Ranking minibinder variants against the glycine cleavage system H protein

The target is the glycine cleavage system H protein from Lactobacillaceae, or possibly one domain of it.

Target sequence: MSEDAAYFWTKDVDGHTRLGLTKAAHETLGEVKYAELPAIGDKVSQNSAFLSVEATKAVSEFNCPINGTVVAVNPALSENFDALNSVEDGVAWLIDVD

Starting binder: SIMRYIVFIKSKEKEVDLFKKVKKVLEENGLEVLLAEREGGWLFIKVAPAKSFEELEEIGKVLERVRDRLKEVLEEGSELIIIKEVN

The predicted pose of the binder on its target:
Amino acid sequence: MSEDAAYFWTKDVDGHTRLGLTKAAHETLGEVKYAELPAIGDKVSQNSAFLSVEATKAVSEFNCPINGTVVAVNPALSENFDALNSVEDGVAWLIDVD
Amino acid sequence: SIMRYIVFIKSKEKEVDLFKKVKKVLEENGLEVLLAEREGGWLFIKVAPAKSFEELEEIGKVLERVRDRLKEVLEEGSELIIIKEVN
């Protein structure tokens, strides 16, 4: 388990693993302003960088908690990153991994 | 108590790009980087705390060795300050 694993929740969505930021991540980072995410088709690996975040309190680069291939990216993030600050997991998710 | 180095950087670059560049240099040289805090136009990039004064001294030697490399990856006009914190 990566040291960054506490910053991410996972859930099963149609046979894929969905990733999002935990409450602990938001407590450390503050409100997310900008993120750089992998693209559909990219491979992610446990303990390898996959996400950069600029937030009100901090800036960081996070390692992925799991291995796989990105099969979806939250479409709301193409407009703005404020969706990541929602309390609803169905709104505030990052990527789905297969 | 905490024994660590903090790398303070002021730059016009986008903060995520700045963080990634500095983190890469530090990690290539065996240093673990935590998140950076933001304040007053500065990033406070925190190196993981040392477990002993001996380890802290070694981290300091690494940082002095890579200081020029850090300056090279930063945009012209950037400011770099390295501070030892012992509390």

Every structure and outcome here is predicted, and none is measured.

1. Problem: The binder's loop residue Leu35 rests against target Ala58. Could Leu35 to Tyr boost predicted affinity? Solution: No, it likely reduces binding, so the starting design remains the current lead. Tyrosine only grazes target Ala58, Val59 and Ser60, suggesting that its rigid ring fits poorly here.

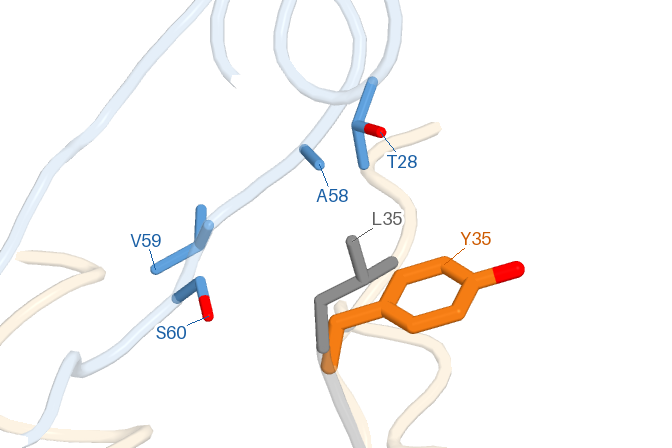
Leu35 to Tyr beside target Thr28, Ala58, Val59 and Ser60, with the old side chain gray, the new one orange and target residues blue. Here and below, any dashes link polar atoms that lie close in one sampled model; the discussion ignores those that don't recur across predictions.

2. Problem: In the binder's loops, Glu32 lies near the like-charged target Glu3, and Ala48 makes no lasting contact. True or false: Glu32 to Lys with Ala48 to Ser would cost some predicted binding. Solution: False; modelled binding is about the same, and neither edit is kept. Lys32 forms a salt bridge with target Glu3, while Ser48 stays unengaged. Lost packing by binder Lys20 and Leu35 may offset the new attraction.

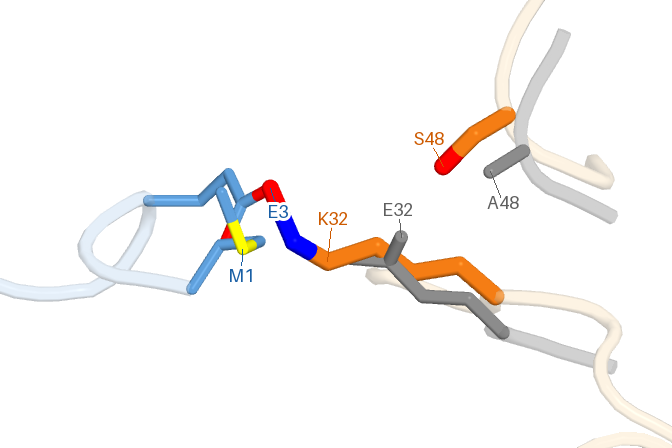
Glu32 to Lys and Ala48 to Ser, with target Met1 and Glu3.

3. Problem: Val16, in the binder's first helix, meets target Tyr34, Ser52 and Glu54. Arg38, in its second strand, forms a salt bridge with target Glu54, hydrogen-bonds to the Ala55 and Lys57 backbones, and lies along Lys57 through Val59. If Val16 to Phe and Arg38 to Tyr were the only differences, would predicted binding remain the same? Solution: No, it is computed to fall sharply, and the current lead stands. No reliable bound arrangement emerges. Either ring might crowd the interface.

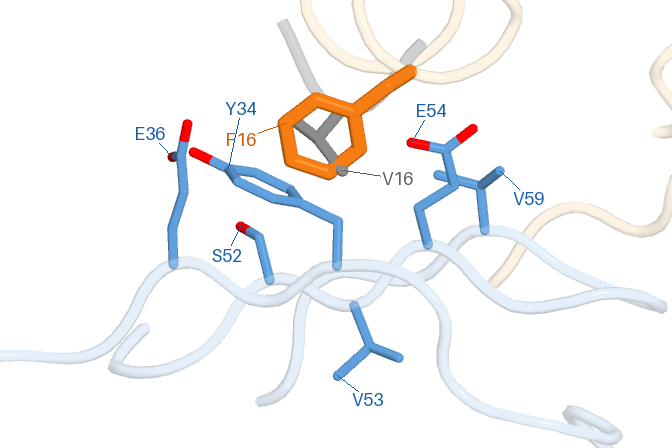
Val16 to Phe, with target Tyr34, Ser52 and Glu54.

4. Problem: Glu15, in the binder's first helix, touches target Val59 and the like-charged Glu54, while binder Leu35 touches target Ala58. Does the candidate with Glu15 to Pro and Leu35 to Met outperform the current lead? Solution: Yes, it is predicted to bind better and becomes the current lead. Pro15 rests against target Glu54, and Met35 reaches target Tyr7, Thr28, Leu29, Ala58, Ser60 and Phe62. Relief of charge repulsion and methionine's flexible nonpolar reach could each contribute.

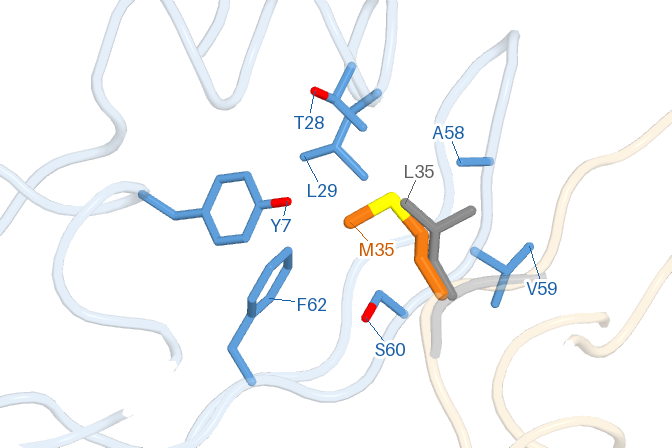
Leu35 to Met, with target Tyr7, Thr28, Leu29, Ala58 and Phe62.

5. Problem: Binder Val16 meets target Tyr34, Ser52 and Glu54, and Ala36, in the binder's second strand, shares a backbone hydrogen bond with target Val59. Comment on whether Val16 to Tyr with Ala36 to Met favors or disfavors predicted binding. Solution: The pair strongly disfavors modelled binding and is dropped. The binder cannot be placed with confidence, perhaps because one or both sites lack room.

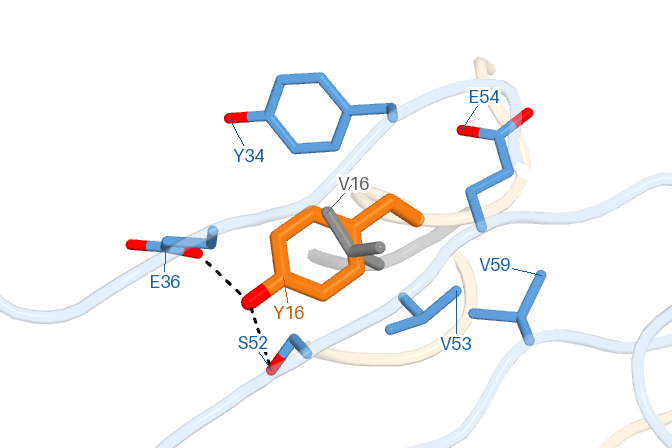
Val16 to Tyr, with target Tyr34, Ser52 and Glu54.

6. Problem: Phe19, in the binder's first helix, covers target Val59, Ser60 and Glu61, while binder Met35 fills the patch around target Thr28 and Phe62. Does Phe19 to Tyr with Met35 to Glu cost anything? Solution: Yes, much predicted binding is lost, so the current lead stays. No dependable complex is modelled. Burying a charge in methionine's place is a plausible cause, though this candidate cannot separate the edits.

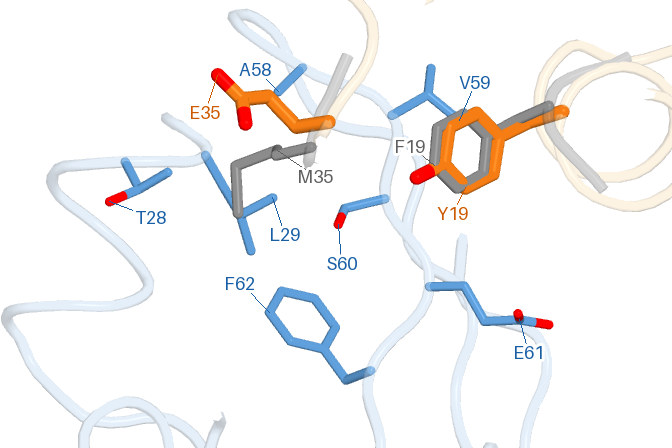
Met35 to Glu and Phe19 to Tyr, with target Thr28, Leu29 and Ala58 through Phe62.

7. Problem: Binder Met35 occupies that same patch, and binder Arg38 engages target Glu54, Ala55 and Lys57 through Val59. Could Met35 to Glu with Arg38 to Ser boost predicted affinity? Solution: No, binding is expected to weaken, and both edits are discarded. Glu35 only brushes target Thr28 and Val59, and Ser38 scarcely reaches target Glu54 and Val59. Losing methionine's nonpolar packing probably contributes.

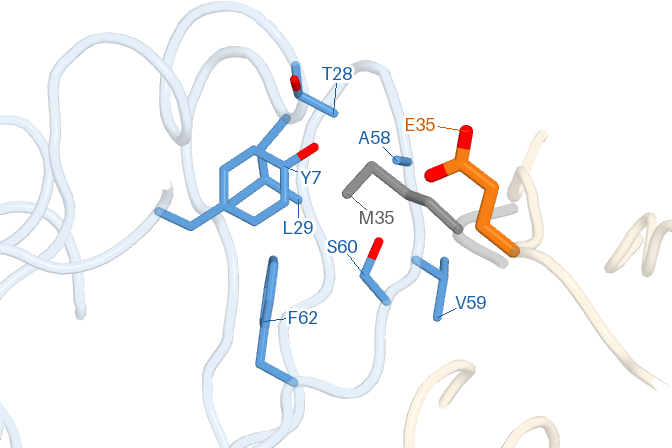
Met35 to Glu, with target Tyr7, Thr28, Val59 and Phe62.

8. Problem: Binder Phe19 covers target Val59 through Glu61, while Lys24, on the same binder helix, has no stable target partner. True or false: Phe19 to Tyr with Lys24 to Arg would cost some predicted binding. Solution: False; modelled binding improves, and this candidate becomes the current lead. Tyr19 covers the same residues and Arg24 remains unengaged, so the contacts do not explain the gain.

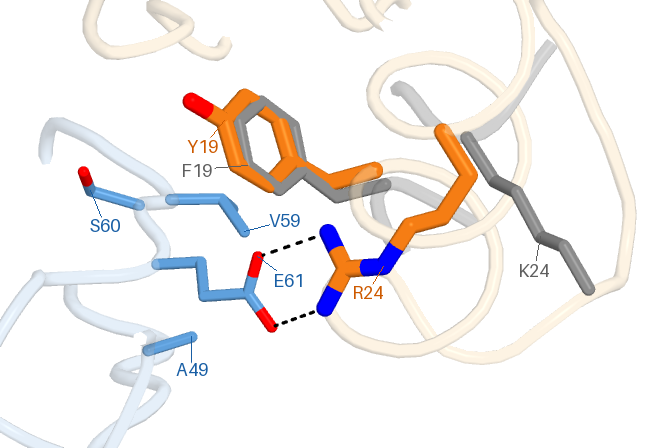
Phe19 to Tyr and Lys24 to Arg, with target Ala49 and Val59 through Glu61.

9. Problem: Binder Ala36 pairs its backbone with target Val59. If Ala36 to Arg were the only difference, would predicted binding remain the same? Solution: No, computed binding drops steeply, so alanine stays. No convincing bound position is found. A long, charged side chain probably cannot fit where the two strands meet.

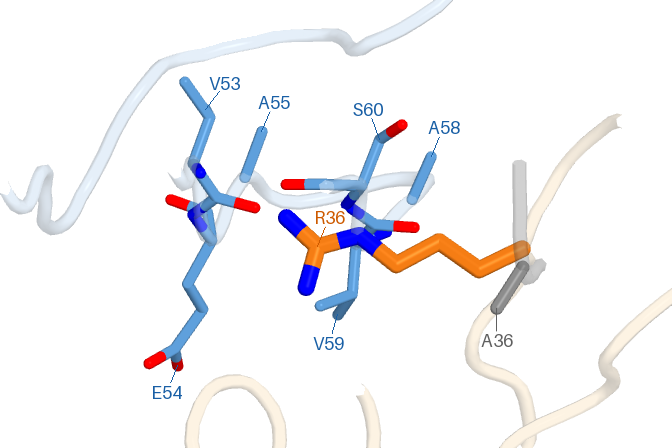
Ala36 to Arg laid onto the earlier design's pose, with target Val53 through Ala55 and Ala58 through Ser60.

10. Problem: Leu43, in the binder's third strand, leans on target Val59. Is it correct to say that Leu43 to Ile outperforms the current lead? Solution: No, predicted binding is about on par, and leucine stays. Isoleucine only skims target Val59, and binder Lys20 loses its packing against target Glu61, suggesting that these contacts tolerate some loosening.

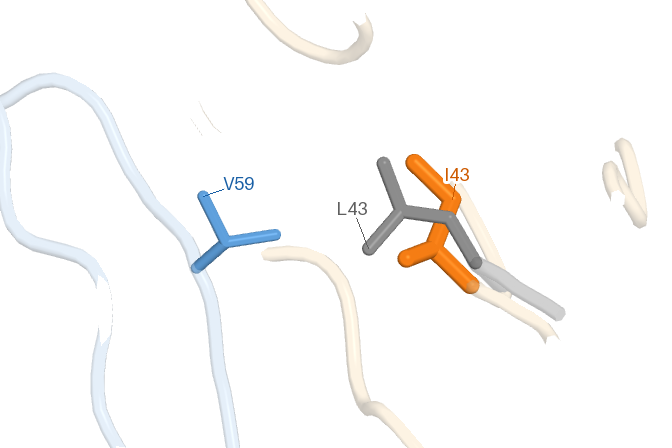
Leu43 to Ile, with target Val59.

11. Problem: Binder Tyr19 lies across target Val59 through Glu61, and binder Glu32 has no persistent contact in the current lead. Comment on whether Tyr19 to His with Glu32 to Tyr favors or disfavors predicted binding. Solution: The pair heavily disfavors computed binding and is not kept. The modelled complex is too uncertain to read. Histidine's smaller, more polar ring may cover the target strand poorly, though Tyr32 could share the blame.

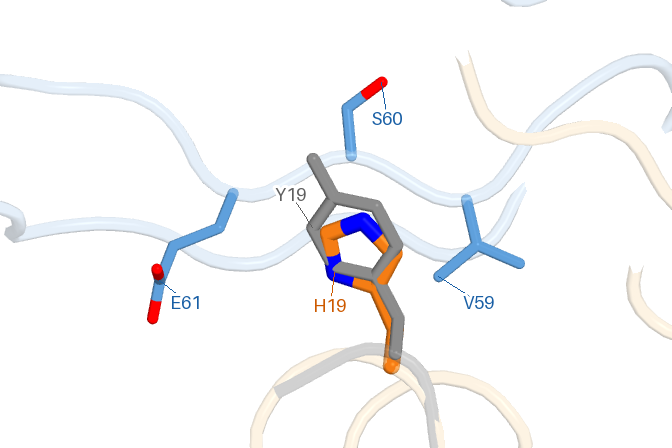
Tyr19 to His, with target Val59, Ser60 and Glu61.

12. Problem: Binder Val16 nestles against target Tyr34 and Ser52 through Glu54, while binder Arg38 engages target Glu54, Ala55 and Lys57 through Val59. Does Val16 to His with Arg38 to Asn cost anything? Solution: Yes, predicted binding declines, and the current lead holds. His16 touches target Tyr34 and hydrogen-bonds to Glu54 but loses Ser52 and Val53. Binder Asn38 merely grazes target Val59. The new hydrogen bonds apparently cannot replace the lost packing.

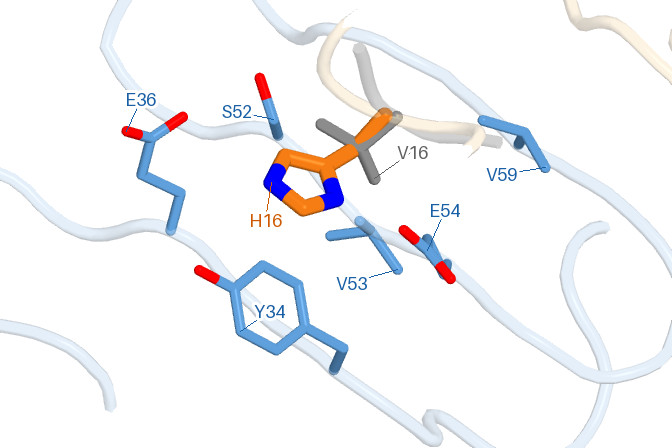
Val16 to His, with target Tyr34 and Ser52 through Glu54.

13. Problem: Binder Met35 touches target Thr28, Leu29, Ala58, Ser60 and Phe62, and binder Arg38 bridges to target Glu54. Could Met35 to Lys with Arg38 to Tyr boost predicted affinity? Solution: No, binding is expected to be far weaker, and neither edit is kept. No trustworthy placement results. Lysine may bury a charge in a largely nonpolar patch, and the tyrosine may also fit badly.

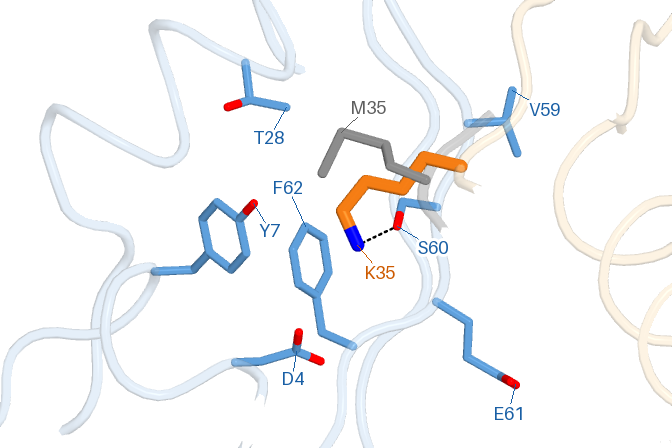
Met35 to Lys, with target Asp4, Tyr7, Thr28, Ser60 and Phe62.

14. Problem: Binder Arg24 makes no lasting target contact, whereas binder Arg38 bridges to target Glu54 and lies against Ala58 and Val59. True or false: Arg24 to Pro with Arg38 to Leu would cost some predicted binding. Solution: True; the computed loss is large, and the candidate is dropped. Its bound arrangement is unresolved. Proline well inside the first helix may distort it, but leucine's effect is not isolated.

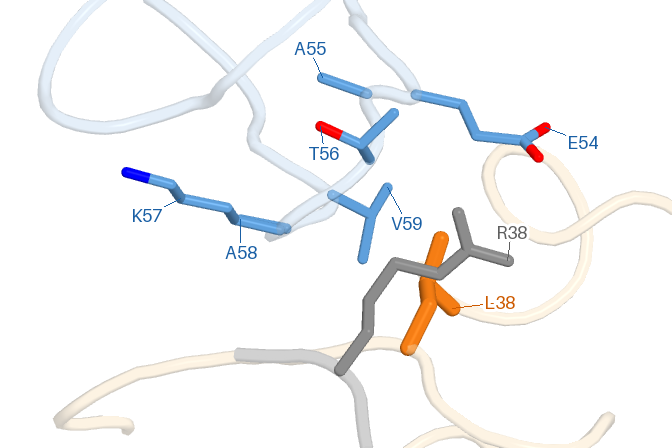
Arg38 to Leu, with target Glu54 through Val59.

15. Problem: The binder's loop residue Lys14 brushes target Tyr34, and binder Arg38 bonds to target Glu54, Ala55 and Lys57. If Lys14 to Thr and Arg38 to His were the only differences, would predicted binding remain the same? Solution: Yes, it is modelled as roughly level, so the current lead is unchanged. Thr14 disengages, His38 only skims target Val59, and binder Lys20 stops packing against target Glu61. Arginine's polar bonds therefore seem dispensable.

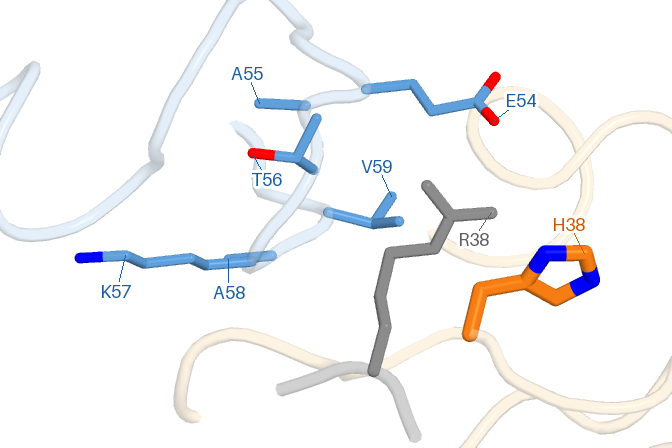
Arg38 to His, with target Glu54 through Val59.

16. Problem: Besides making those polar bonds, binder Arg38 rests on target Ala58 and Val59. Is it correct to say that Arg38 to Pro outperforms the current lead? Solution: Yes, predicted binding is far better, and this candidate becomes the current lead. Pro38 keeps the packing against target Ala58 and Val59 but none of the polar bonds, and binder Met35 loses target Leu29. The contacts alone do not explain the gain. Proline may hold the binder's backbone in a shape that suits the target.

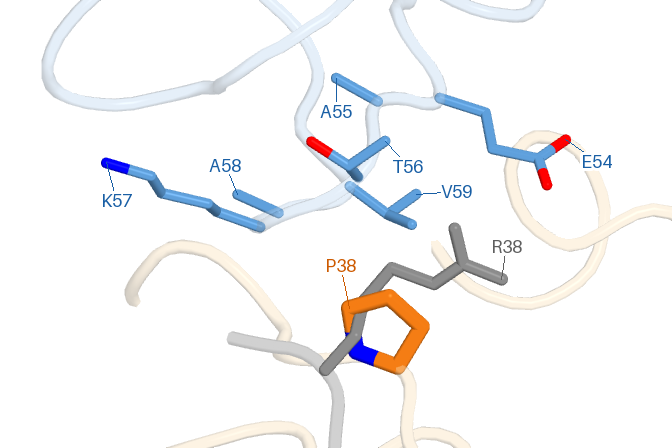
Arg38 to Pro, with target Glu54 through Val59.

17. Problem: In the binder's first helix, Asp17 sits near the like-charged target Glu36, while Lys20 forms a salt bridge with that glutamate and touches target Glu61. Does Asp17 to Tyr with Lys20 to Phe cost anything? Solution: Yes, predicted binding falls, and both edits are discarded. Tyr17 hydrogen-bonds to target Tyr34 and Glu36, but Phe20 hardly reaches target Glu61. Binder Lys14 gains packing against target Tyr34, and binder Arg24 gains a salt bridge with target Glu61. Losing the Lys20 salt bridge may outweigh these additions.

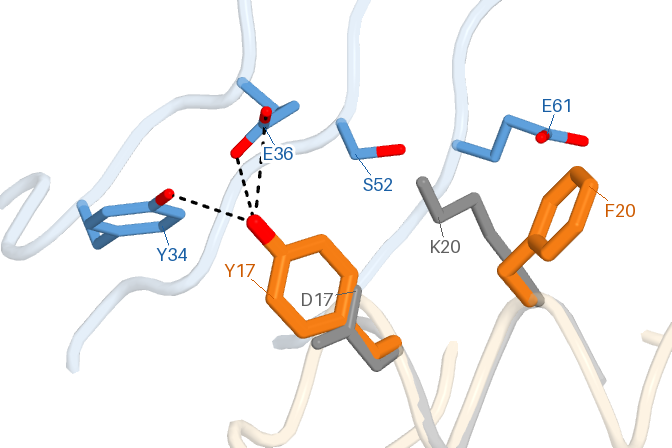
Asp17 to Tyr and Lys20 to Phe, with target Tyr34, Glu36, Ser52 and Glu61.

The best design overall is candidate 16, which carries Glu15 to Pro, Phe19 to Tyr, Lys24 to Arg, Leu35 to Met and Arg38 to Pro. It is predicted to bind far better than the start, through a confidently modelled interface.

Final binder: SIMRYIVFIKSKEKPVDLYKKVKRVLEENGLEVLMAEPEGGWLFIKVAPAKSFEELEEIGKVLERVRDRLKEVLEEGSELIIIKEVN

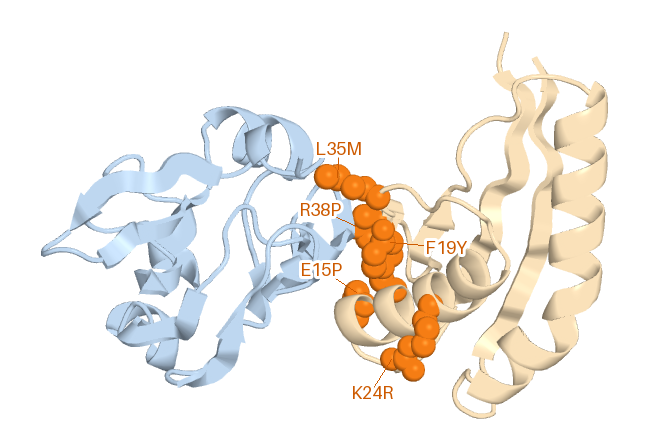
The final complex, with the target pale blue, the binder pale orange and side chains that differ from the start as orange spheres.

The predictions favor a binder that fits closely along the target strand from Ala58 to Phe62. On the binder, that means a small alanine at 36 for backbone pairing, proline at 38 and flexible, nonpolar methionine at 35. The binder's first helix does best with compact valine at 16, a large aromatic ring at 19, and lysines at 20 and 23 facing target Glu36 and Glu61. Uncharged proline at binder position 15 suits the neighboring target Glu54. Only the gain from Pro38 is isolated, since the other retained edits come in pairs.

The predictions disfavor tyrosine at binder position 35 and arginine at 36. Paired edits also argue, less firmly, against charge at 35, aromatic rings at 16, histidine at 19, proline at 24, tyrosine or leucine at 38, and removing Lys20. Overall, they favor close packing and backbone fit over extra salt bridges or hydrogen bonds.